Changing a minibinder against an ASCH domain-containing protein

The target is an ASCH domain-containing protein from Caulobacteraceae.

Target sequence: MRDEDPIMLSVAPQYARAILAGIKGVELRRRAPRLQAGTRAWLYSTLPVGEVVAMLTIDKVVEAPLAELWGRYGPHTAIARPAFDAYFAGLDRGAALIIRDVQALKEPVSLQALREKGAFQPPQFYRRMGSDAPNALLNDSELHPAVQVAVG

Starting minibinder sequence: NKKSDEEEYEEQFKDLAETFENILIHNFHITDKKELKKLLKLLKKLFKKEVKEEKKSKKKKGGKIDLTDVMVEAIEAYREYRKQ

Predicted complex (target, then binder):
Amino acid sequence: MRDEDPIMLSVAPQYARAILAGIKGVELRRRAPRLQAGTRAWLYSTLPVGEVVAMLTIDKVVEAPLAELWGRYGPHTAIARPAFDAYFAGLDRGAALIIRDVQALKEPVSLQALREKGAFQPPQFYRRMGSDAPNALLNDSELHPAVQVAVG
Amino acid sequence: NKKSDEEEYEEQFKDLAETFENILIHNFHITDKKELKKLLKLLKKLFKKEVKEEKKSKKKKGGKIDLTDVMVEAIEAYREYRKQ
Repeated sequence: MRDEDPIMLSVAPQYARAILAGIKGVELRRRAPRLQAGTRAWLYSTLPVGEVVAMLTIDKVVEAPLAELWGRYGPHTAIARPAFDAYFAGLDRGAALIIRDVQALKEPVSLQALREKGAFQPPQFYRRMGSDAPNALLNDSELHPAVQVAVG
Repeated sequence: NKKSDEEEYEEQFKDLAETFENILIHNFHITDKKELKKLLKLLKKLFKKEVKEEKKSKKKKGGKIDLTDVMVEAIEAYREYRKQ
């Protein structure tokens, strides 16, 4: 696995829709993933959608105290404060993945298509996609032009 | 019912409206009070629609509205309105 290889990033369907709608430019995680700035990511919308719906860029990963994450990024997460508090219960720090250059797929790639040549398991949170990436993602899938989501 | 269903939905909408208004101000830079009020009314309409659908589903969802989806619907409807 190379650090420059794209990842697959799994999010719940409502958050994938919020990213595509331009209201979610920050994805929150309890633990900071080890990603370089500019990492490319296939956006997987989990079941019941079960599709890769976009390519995007992780501009950077910010690990910070929860008060700072909420104060700086809260309006860009597409979640309400009670959901933020529940997600981070038991922690005093978390991570924000800052998203840019969202490119919706013109034709989403279904879980069935991802499994065309074998057992593919979407990641629970994220996974680097090396030479073992499904053929459906290795094709030059047609992407819409990049749009920016609010967060800078 | 310890809290009535209506009281729980009212609390959910309060959280939703606060969150959505912050998104409109910080993400979309909407500062016109008339436009904000119009968007919050749209949000309330969409939330009430979702409440009606939740009541019809016979409680399999546990009674919580997906607030993120309501906000997405509101933004998409707003963009369609702006095209007119």

Every structure and every shift in binding described here is computed rather than measured.

The first design makes two changes in the binder's third helix, T68Y and I75F, and in this model they appear to leave it far worse at binding the target. Originally, T68 rests against target Q14 and Y15 and hydrogen-bonds to the backbone of target A78, while I75 touches target I23. The variant cannot be placed reliably on the target, so its contacts are unknown. A tyrosine may be too big for the threonine's site, but the two changes cannot be judged separately. The starting design is kept.

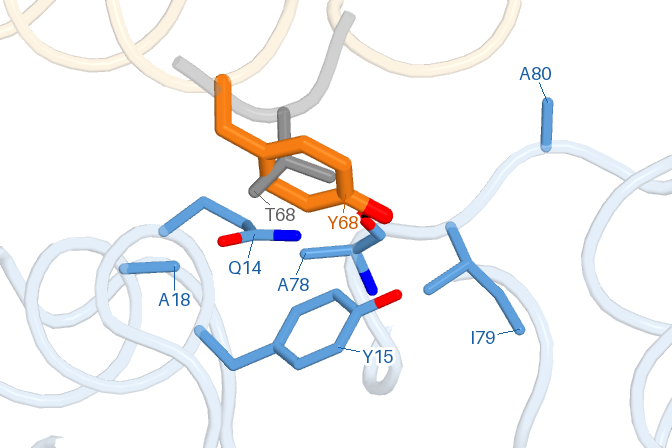
Binder change T68Y near target Q14, Y15 and A78, with the old side chain in gray, the new one in orange and target residues in blue. In every panel, a dashed line is a polar contact in that particular model; only those that persist from model to model count as bonds in the text.

If the binder undergoes I23M, in its first helix, the complex is predicted to form much more readily. The isoleucine touches target P75 and the target's own I23, a hydrophobic loop residue. Methionine keeps only the I23 contact, and binder V72 loses touch with target R17. These losses do not explain the gain, though a flexible, unbranched side chain may settle more comfortably here. This becomes the best design so far.

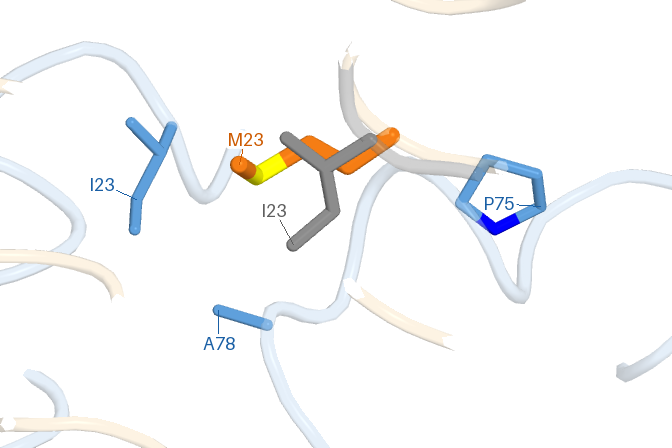
Binder change I23M near target I23, P75 and A78.

With N27E and R79I together, predicted affinity falls sharply. Binder N27, in the first helix, hydrogen-bonds to the backbone of target I23 and leans on target H76. Binder R79, in the third, hydrogen-bonds to the backbone of target A21. No dependable complex emerges for the variant. Neither glutamate nor isoleucine has a side chain that normally donates a hydrogen bond to a backbone carbonyl, so either could be responsible. Both are dropped.

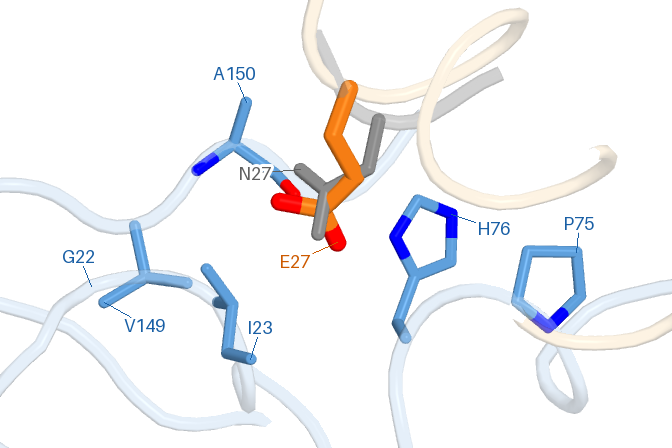
Binder change N27E near target G22, I23, P75 and H76.

For the D15L and M23Y variant, the modelled interface binds far worse. Both positions lie in the binder's first helix, where D15 meets target P82 and M23 meets target I23. The variant's position on the target is too uncertain to reveal new contacts. Both replacements add bulk, and crowding is plausible, but this pair cannot show where it would arise. The I23M design stays ahead.

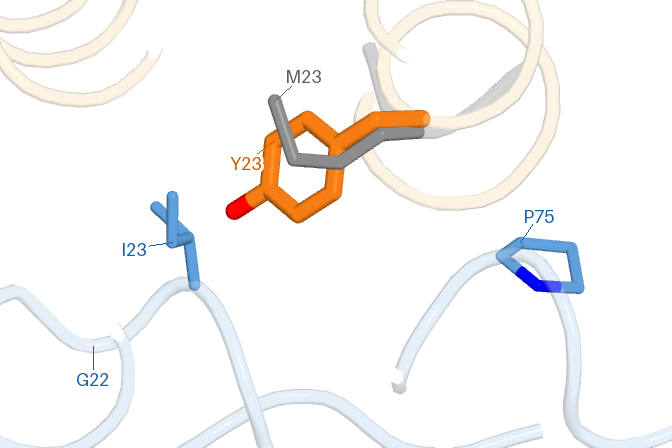
Binder change M23Y near target G22, I23 and P75.

Next comes D15E alone, and the computed verdict is detrimental. Glutamate lies against target P82 just as aspartate does, so the contacts offer no clear cause. The charge is the same and the side chain is one carbon longer, which suggests that extra reach is unhelpful beside this proline. The change is set aside.

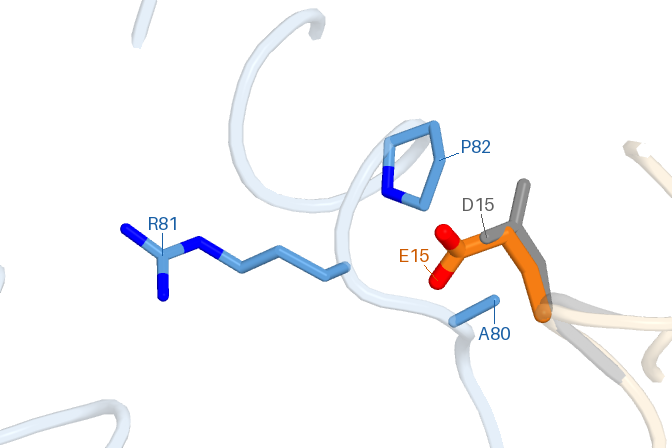
Binder change D15E near target A80, R81 and P82.

In the model, D15T combined with I75Y appears to leave the binder better at binding the target. T15 keeps the contact with target P82, and Y75 keeps the one with target I23. Elsewhere, binder N27 gains a hydrogen bond to target H76, V72 returns to target R17, and E76 reaches target A21. A small, uncharged threonine may suit the proline, and a tyrosine ring may cover the isoleucine more fully, but neither can be credited alone. Both join I23M in the best design so far.

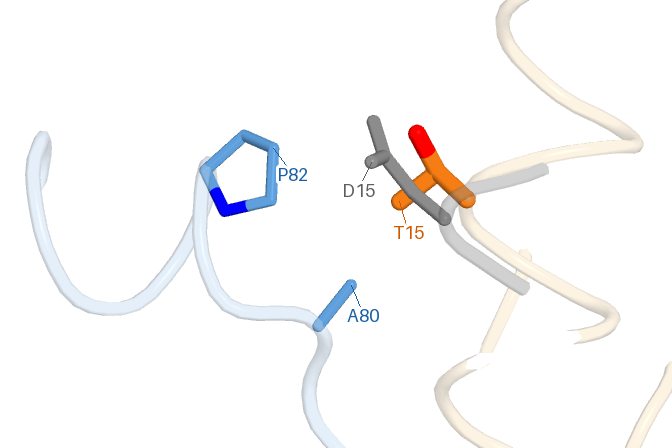
Binder change D15T near target A80 and P82.

If the binder undergoes M71Y, its complex is expected to form far less readily. M71 sits in the third helix and lies against A78 in a target loop. With tyrosine there, the model finds no convincing way to seat the binder. A rigid ring may not fit a space that methionine can bend into, so methionine stays.

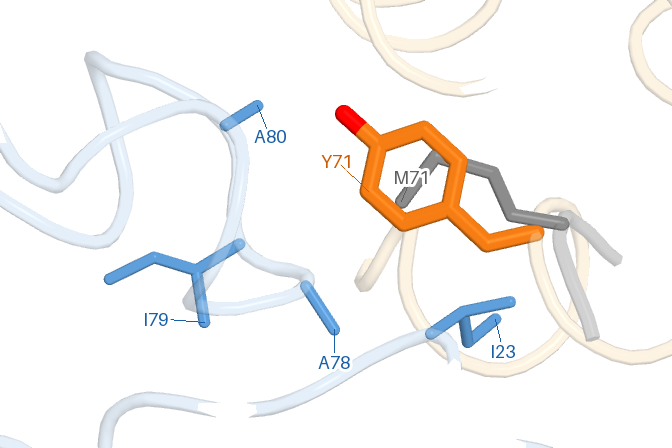
Binder change M71Y near target A78, I79 and A80.

In the event of D69N, predicted affinity stays about where it is. D69, in the binder's third helix, touches target Q14 and forms a salt bridge with target R17. Asparagine gives up the Q14 contact and the charge, but hydrogen-bonds to R17. A neutral polar partner therefore seems adequate for this arginine. With no gain, the change is not carried forward.

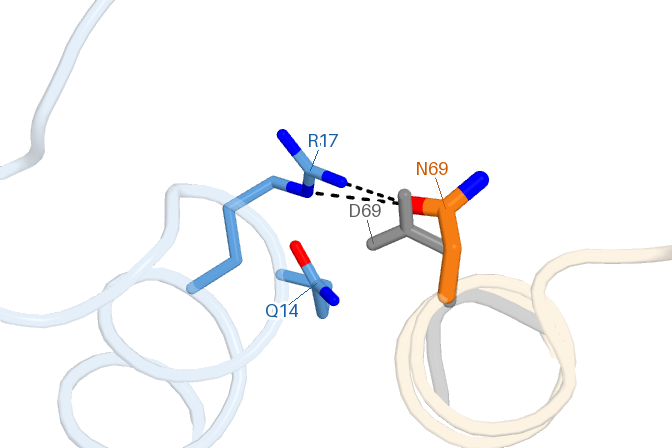
Binder change D69N near target Q14 and R17.

For the T19V and D66N variant, the interface is predicted to bind much worse. In the binder's first helix, T19 touches target A80, and valine extends that contact to target W70 and I79. In the loop before the third helix, N66 touches target Q14 as D66 does. However, binder N27 loses its hydrogen bond to the backbone of target I23, and V72 leaves target R17. The new hydrophobic contacts may come at the cost of shifting the binder, though either change could be the cause. Neither is kept.

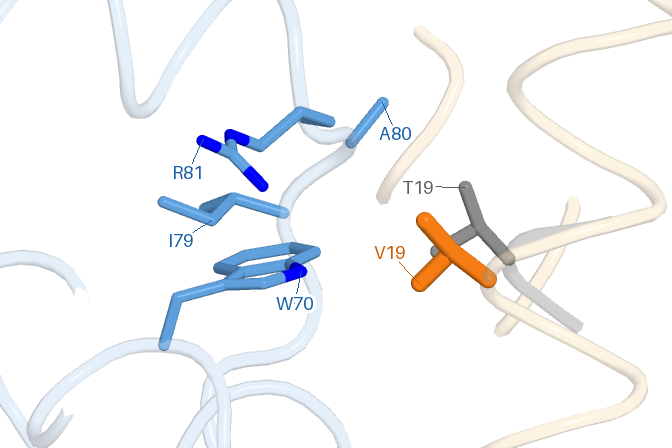
Binder change T19V near target W70, I79 and A80.

The verdict on V72I, as computed, is unfavorable. Binder V72 sits in the third helix against target R17, A18 and I23. Isoleucine touches the same residues, while nearby binder D69 loses its contact with target Q14. Valine may already fill this space, so that an added methyl group nudges the helix away. Valine is retained.

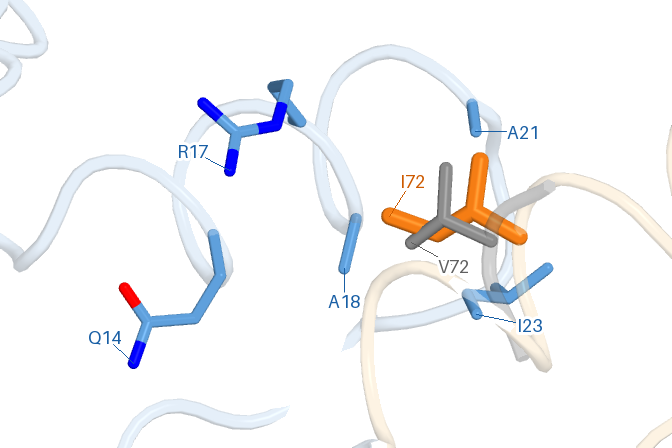
Binder change V72I near target R17, A18 and I23.

In this model, N27R appears to make the binder better at binding the target. The asparagine hydrogen-bonds to target H76 and to the backbone of target I23 and P75, and touches target H76 and A150. Arginine keeps the bonds to H76 and I23, trades the P75 bond for one to the backbone of target G22, and lies along target I23, H76 and V149. Binder F28 also reaches V149, although V72 loses target R17. Arginine probably suits the site because its tip donates hydrogen bonds to the loop while its long stem packs against the surface. N27R is added to the best design so far.

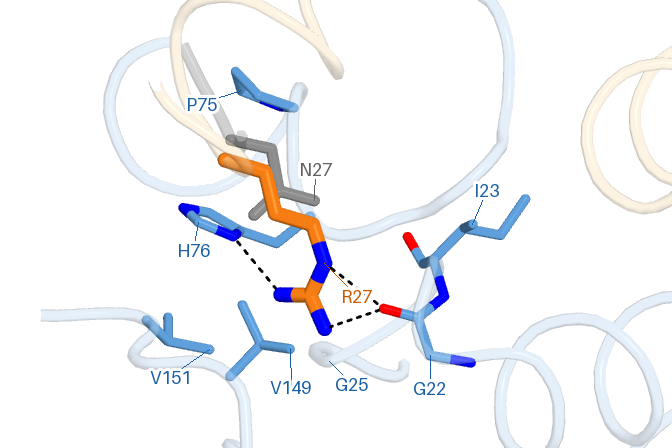
Binder change N27R near target G22, I23, H76 and V149.

If the binder then undergoes F28K, the modelled complex forms much less readily. F28, in the first helix, covers target I23 and V149, whereas lysine holds no lasting contact with the target. Its neighbor R27 stops packing against target H76 and V149, and binder D69 leaves target Q14. New contacts from binder D66, T68 and V72 do not compensate. A charged side chain seems a poor cover for this hydrophobic patch, and F28 stays.

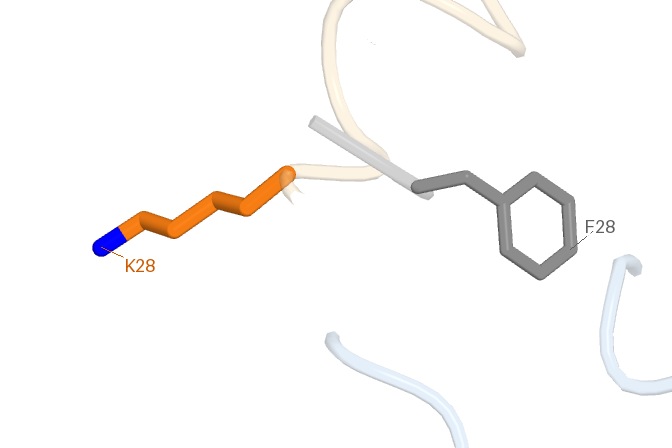
Binder change F28K, with the old binder laid onto the new pose and no target residue close enough to be drawn.

With N22T and M23Y, both in the first helix, affinity is expected to drop steeply. Binder N22 only grazes target P75, and threonine makes no consistent contact. Y23 leaves target I23 to pack against target P75 and A78 and hydrogen-bond to their backbone. Meanwhile, binder H26 loses target P75, R27 loses target V149, and F28 loses target I23. The tyrosine may be displacing its neighbors, though this design cannot exclude a role for N22T. Both changes are discarded.

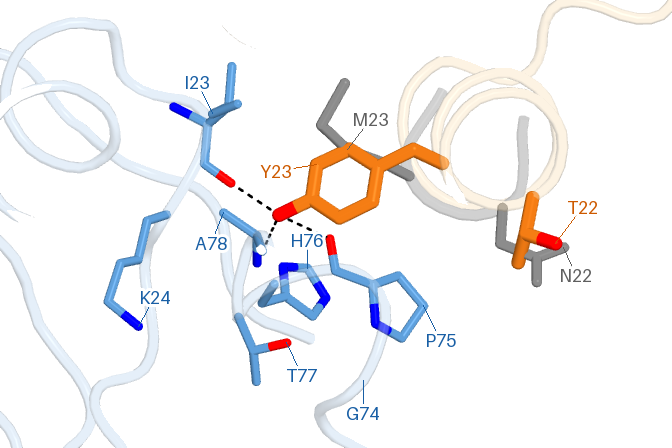
Binder changes M23Y and N22T near target I23, P75, H76 and A78.

For the M71R variant, the computed interface binds far worse. Methionine's packing against target A78 gives way to a hydrogen bond from arginine to that residue's backbone. Binder D66 gains a salt bridge with target R17 and V72 reaches target A21, but T15 leaves target P82, and both D66 and D69 leave target Q14. Together with M71Y, this suggests that the site favors a flexible nonpolar side chain over larger ones with polar tips. M71 is kept.

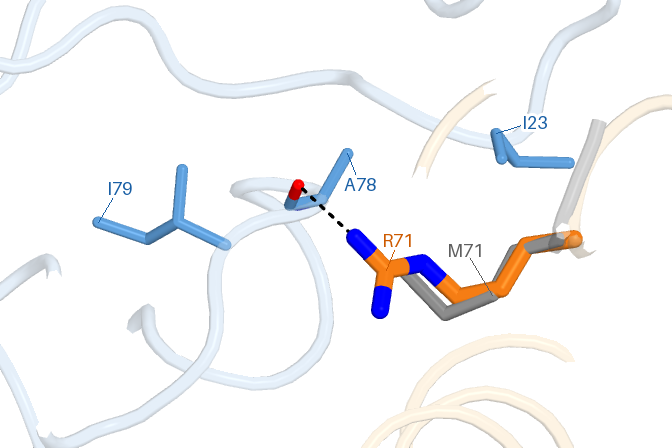
Binder change M71R near target I23, A78 and I79.

The next design pairs M23I with E76L, and the predicted effect is negligible. Isoleucine at binder position 23 keeps target I23 and regains target P75. In the third helix, leucine touches target A21 as the glutamate does. Since I23M earlier brought a large predicted gain, either leucine offsets the reversal or methionine matters less after the intervening changes. The contacts do not settle which, and the best design so far keeps M23 and E76.

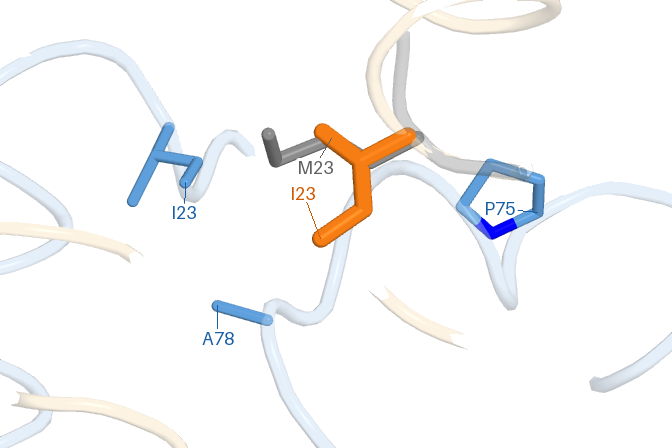
Binder change M23I near target I23, P75 and A78.

In this model, H26E appears to leave the binder no better or worse at binding the target. Histidine and glutamate both rest on target P75 from the binder's first helix. The contact seems to need neither a ring nor a particular charge, as might be expected of simple packing against a proline. H26 remains.

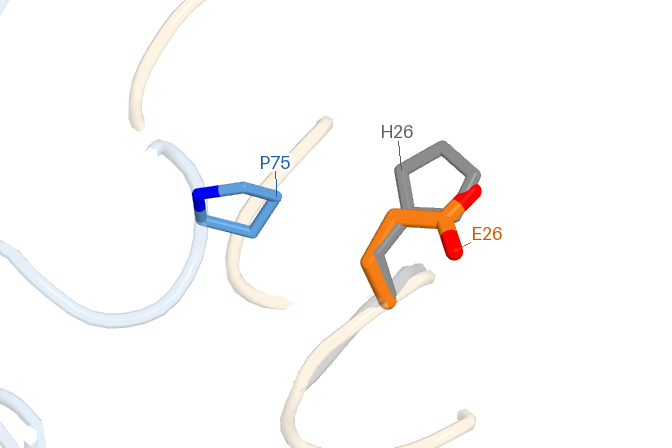
Binder change H26E near target P75.

If the binder undergoes F28L, its complex is predicted to form about as readily as before. Where phenylalanine packs against target I23 and V149, leucine only brushes them and target G22. Binder R27 picks up target K24 and V72 regains target R17, while D69 loses target Q14. Set beside F28K, this suggests that hydrophobic character matters more here than an aromatic ring. The change is not adopted.

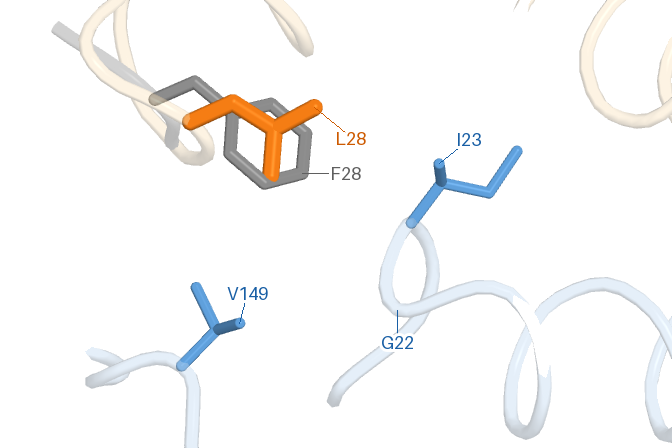
Binder change F28L near target G22, I23 and V149.

In the event of M23Y alone, predicted affinity decreases greatly. Tyrosine gives up methionine's contact with target I23, packs against target P75 and A78, and hydrogen-bonds to the backbone of target G74, P75, T77 and A78. Yet binder H26 loses P75, and both R27 and F28 lose target V149. The ring probably wedges into the site at its neighbors' expense. This change alone is enough for a large predicted loss, which fits both earlier designs containing it, and M23 is kept.

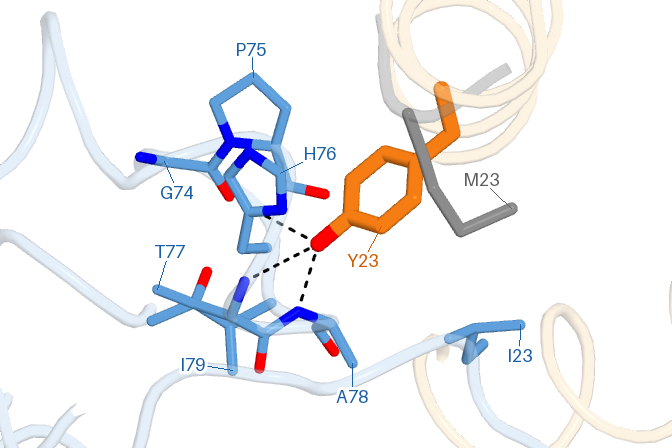
Binder change M23Y near target I23, G74, P75, T77 and A78.

The best design overall is the one reached with N27R, carrying D15T, I23M, N27R and I75Y. It is predicted to bind far better than the starting design, and its interface is modelled with confidence.

Final minibinder sequence: NKKSDEEEYEEQFKTLAETFENMLIHRFHITDKKELKKLLKLLKKLFKKEVKEEKKSKKKKGGKIDLTDVMVEAYEAYREYRKQ

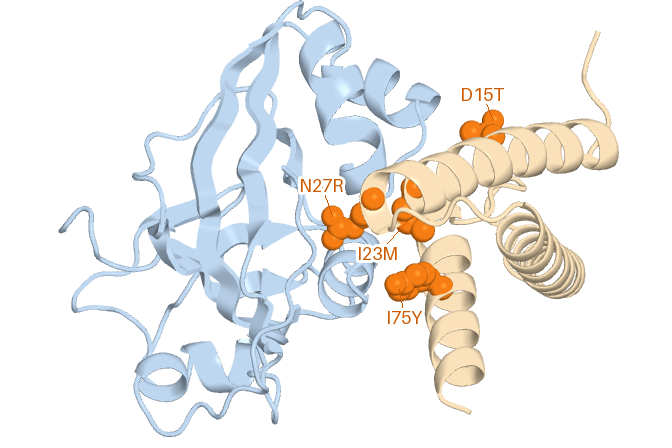
The whole final complex, with the target in pale blue, the binder in pale orange and the side chains that differ from the start as orange spheres.

The predictions favor a binder that surrounds target I23 with well-fitted hydrophobic surfaces, supplied by binder positions 23, 28, 72 and 75. They favor methionine at 23, with isoleucine comparable when paired with E76L, phenylalanine or leucine at 28, and valine over isoleucine at 72. Tyrosine at 75 is supported only together with threonine at 15, which faces target P82. At binder position 27 they favor arginine, which can hydrogen-bond to target H76 and the backbone of target G22 and I23 while packing against target V149.

Beside target A78, the predictions favor methionine at binder position 71. Binder T19, D66, T68 and R79 were changed only in pairs that fared poorly, so keeping them is prudent, although their individual importance is unknown. There is more freedom at binder position 26, which accepts histidine or glutamate, and at 69, where aspartate or asparagine can partner target R17.

The changes to avoid, by these predictions, are tyrosine at binder position 23, tyrosine or arginine at 71, lysine at 28, and the slight lengthening that comes with glutamate at 15 or isoleucine at 72. A new hydrogen bond is not enough on its own: in these models, the target favors side chains that add one while leaving the surrounding packing largely intact.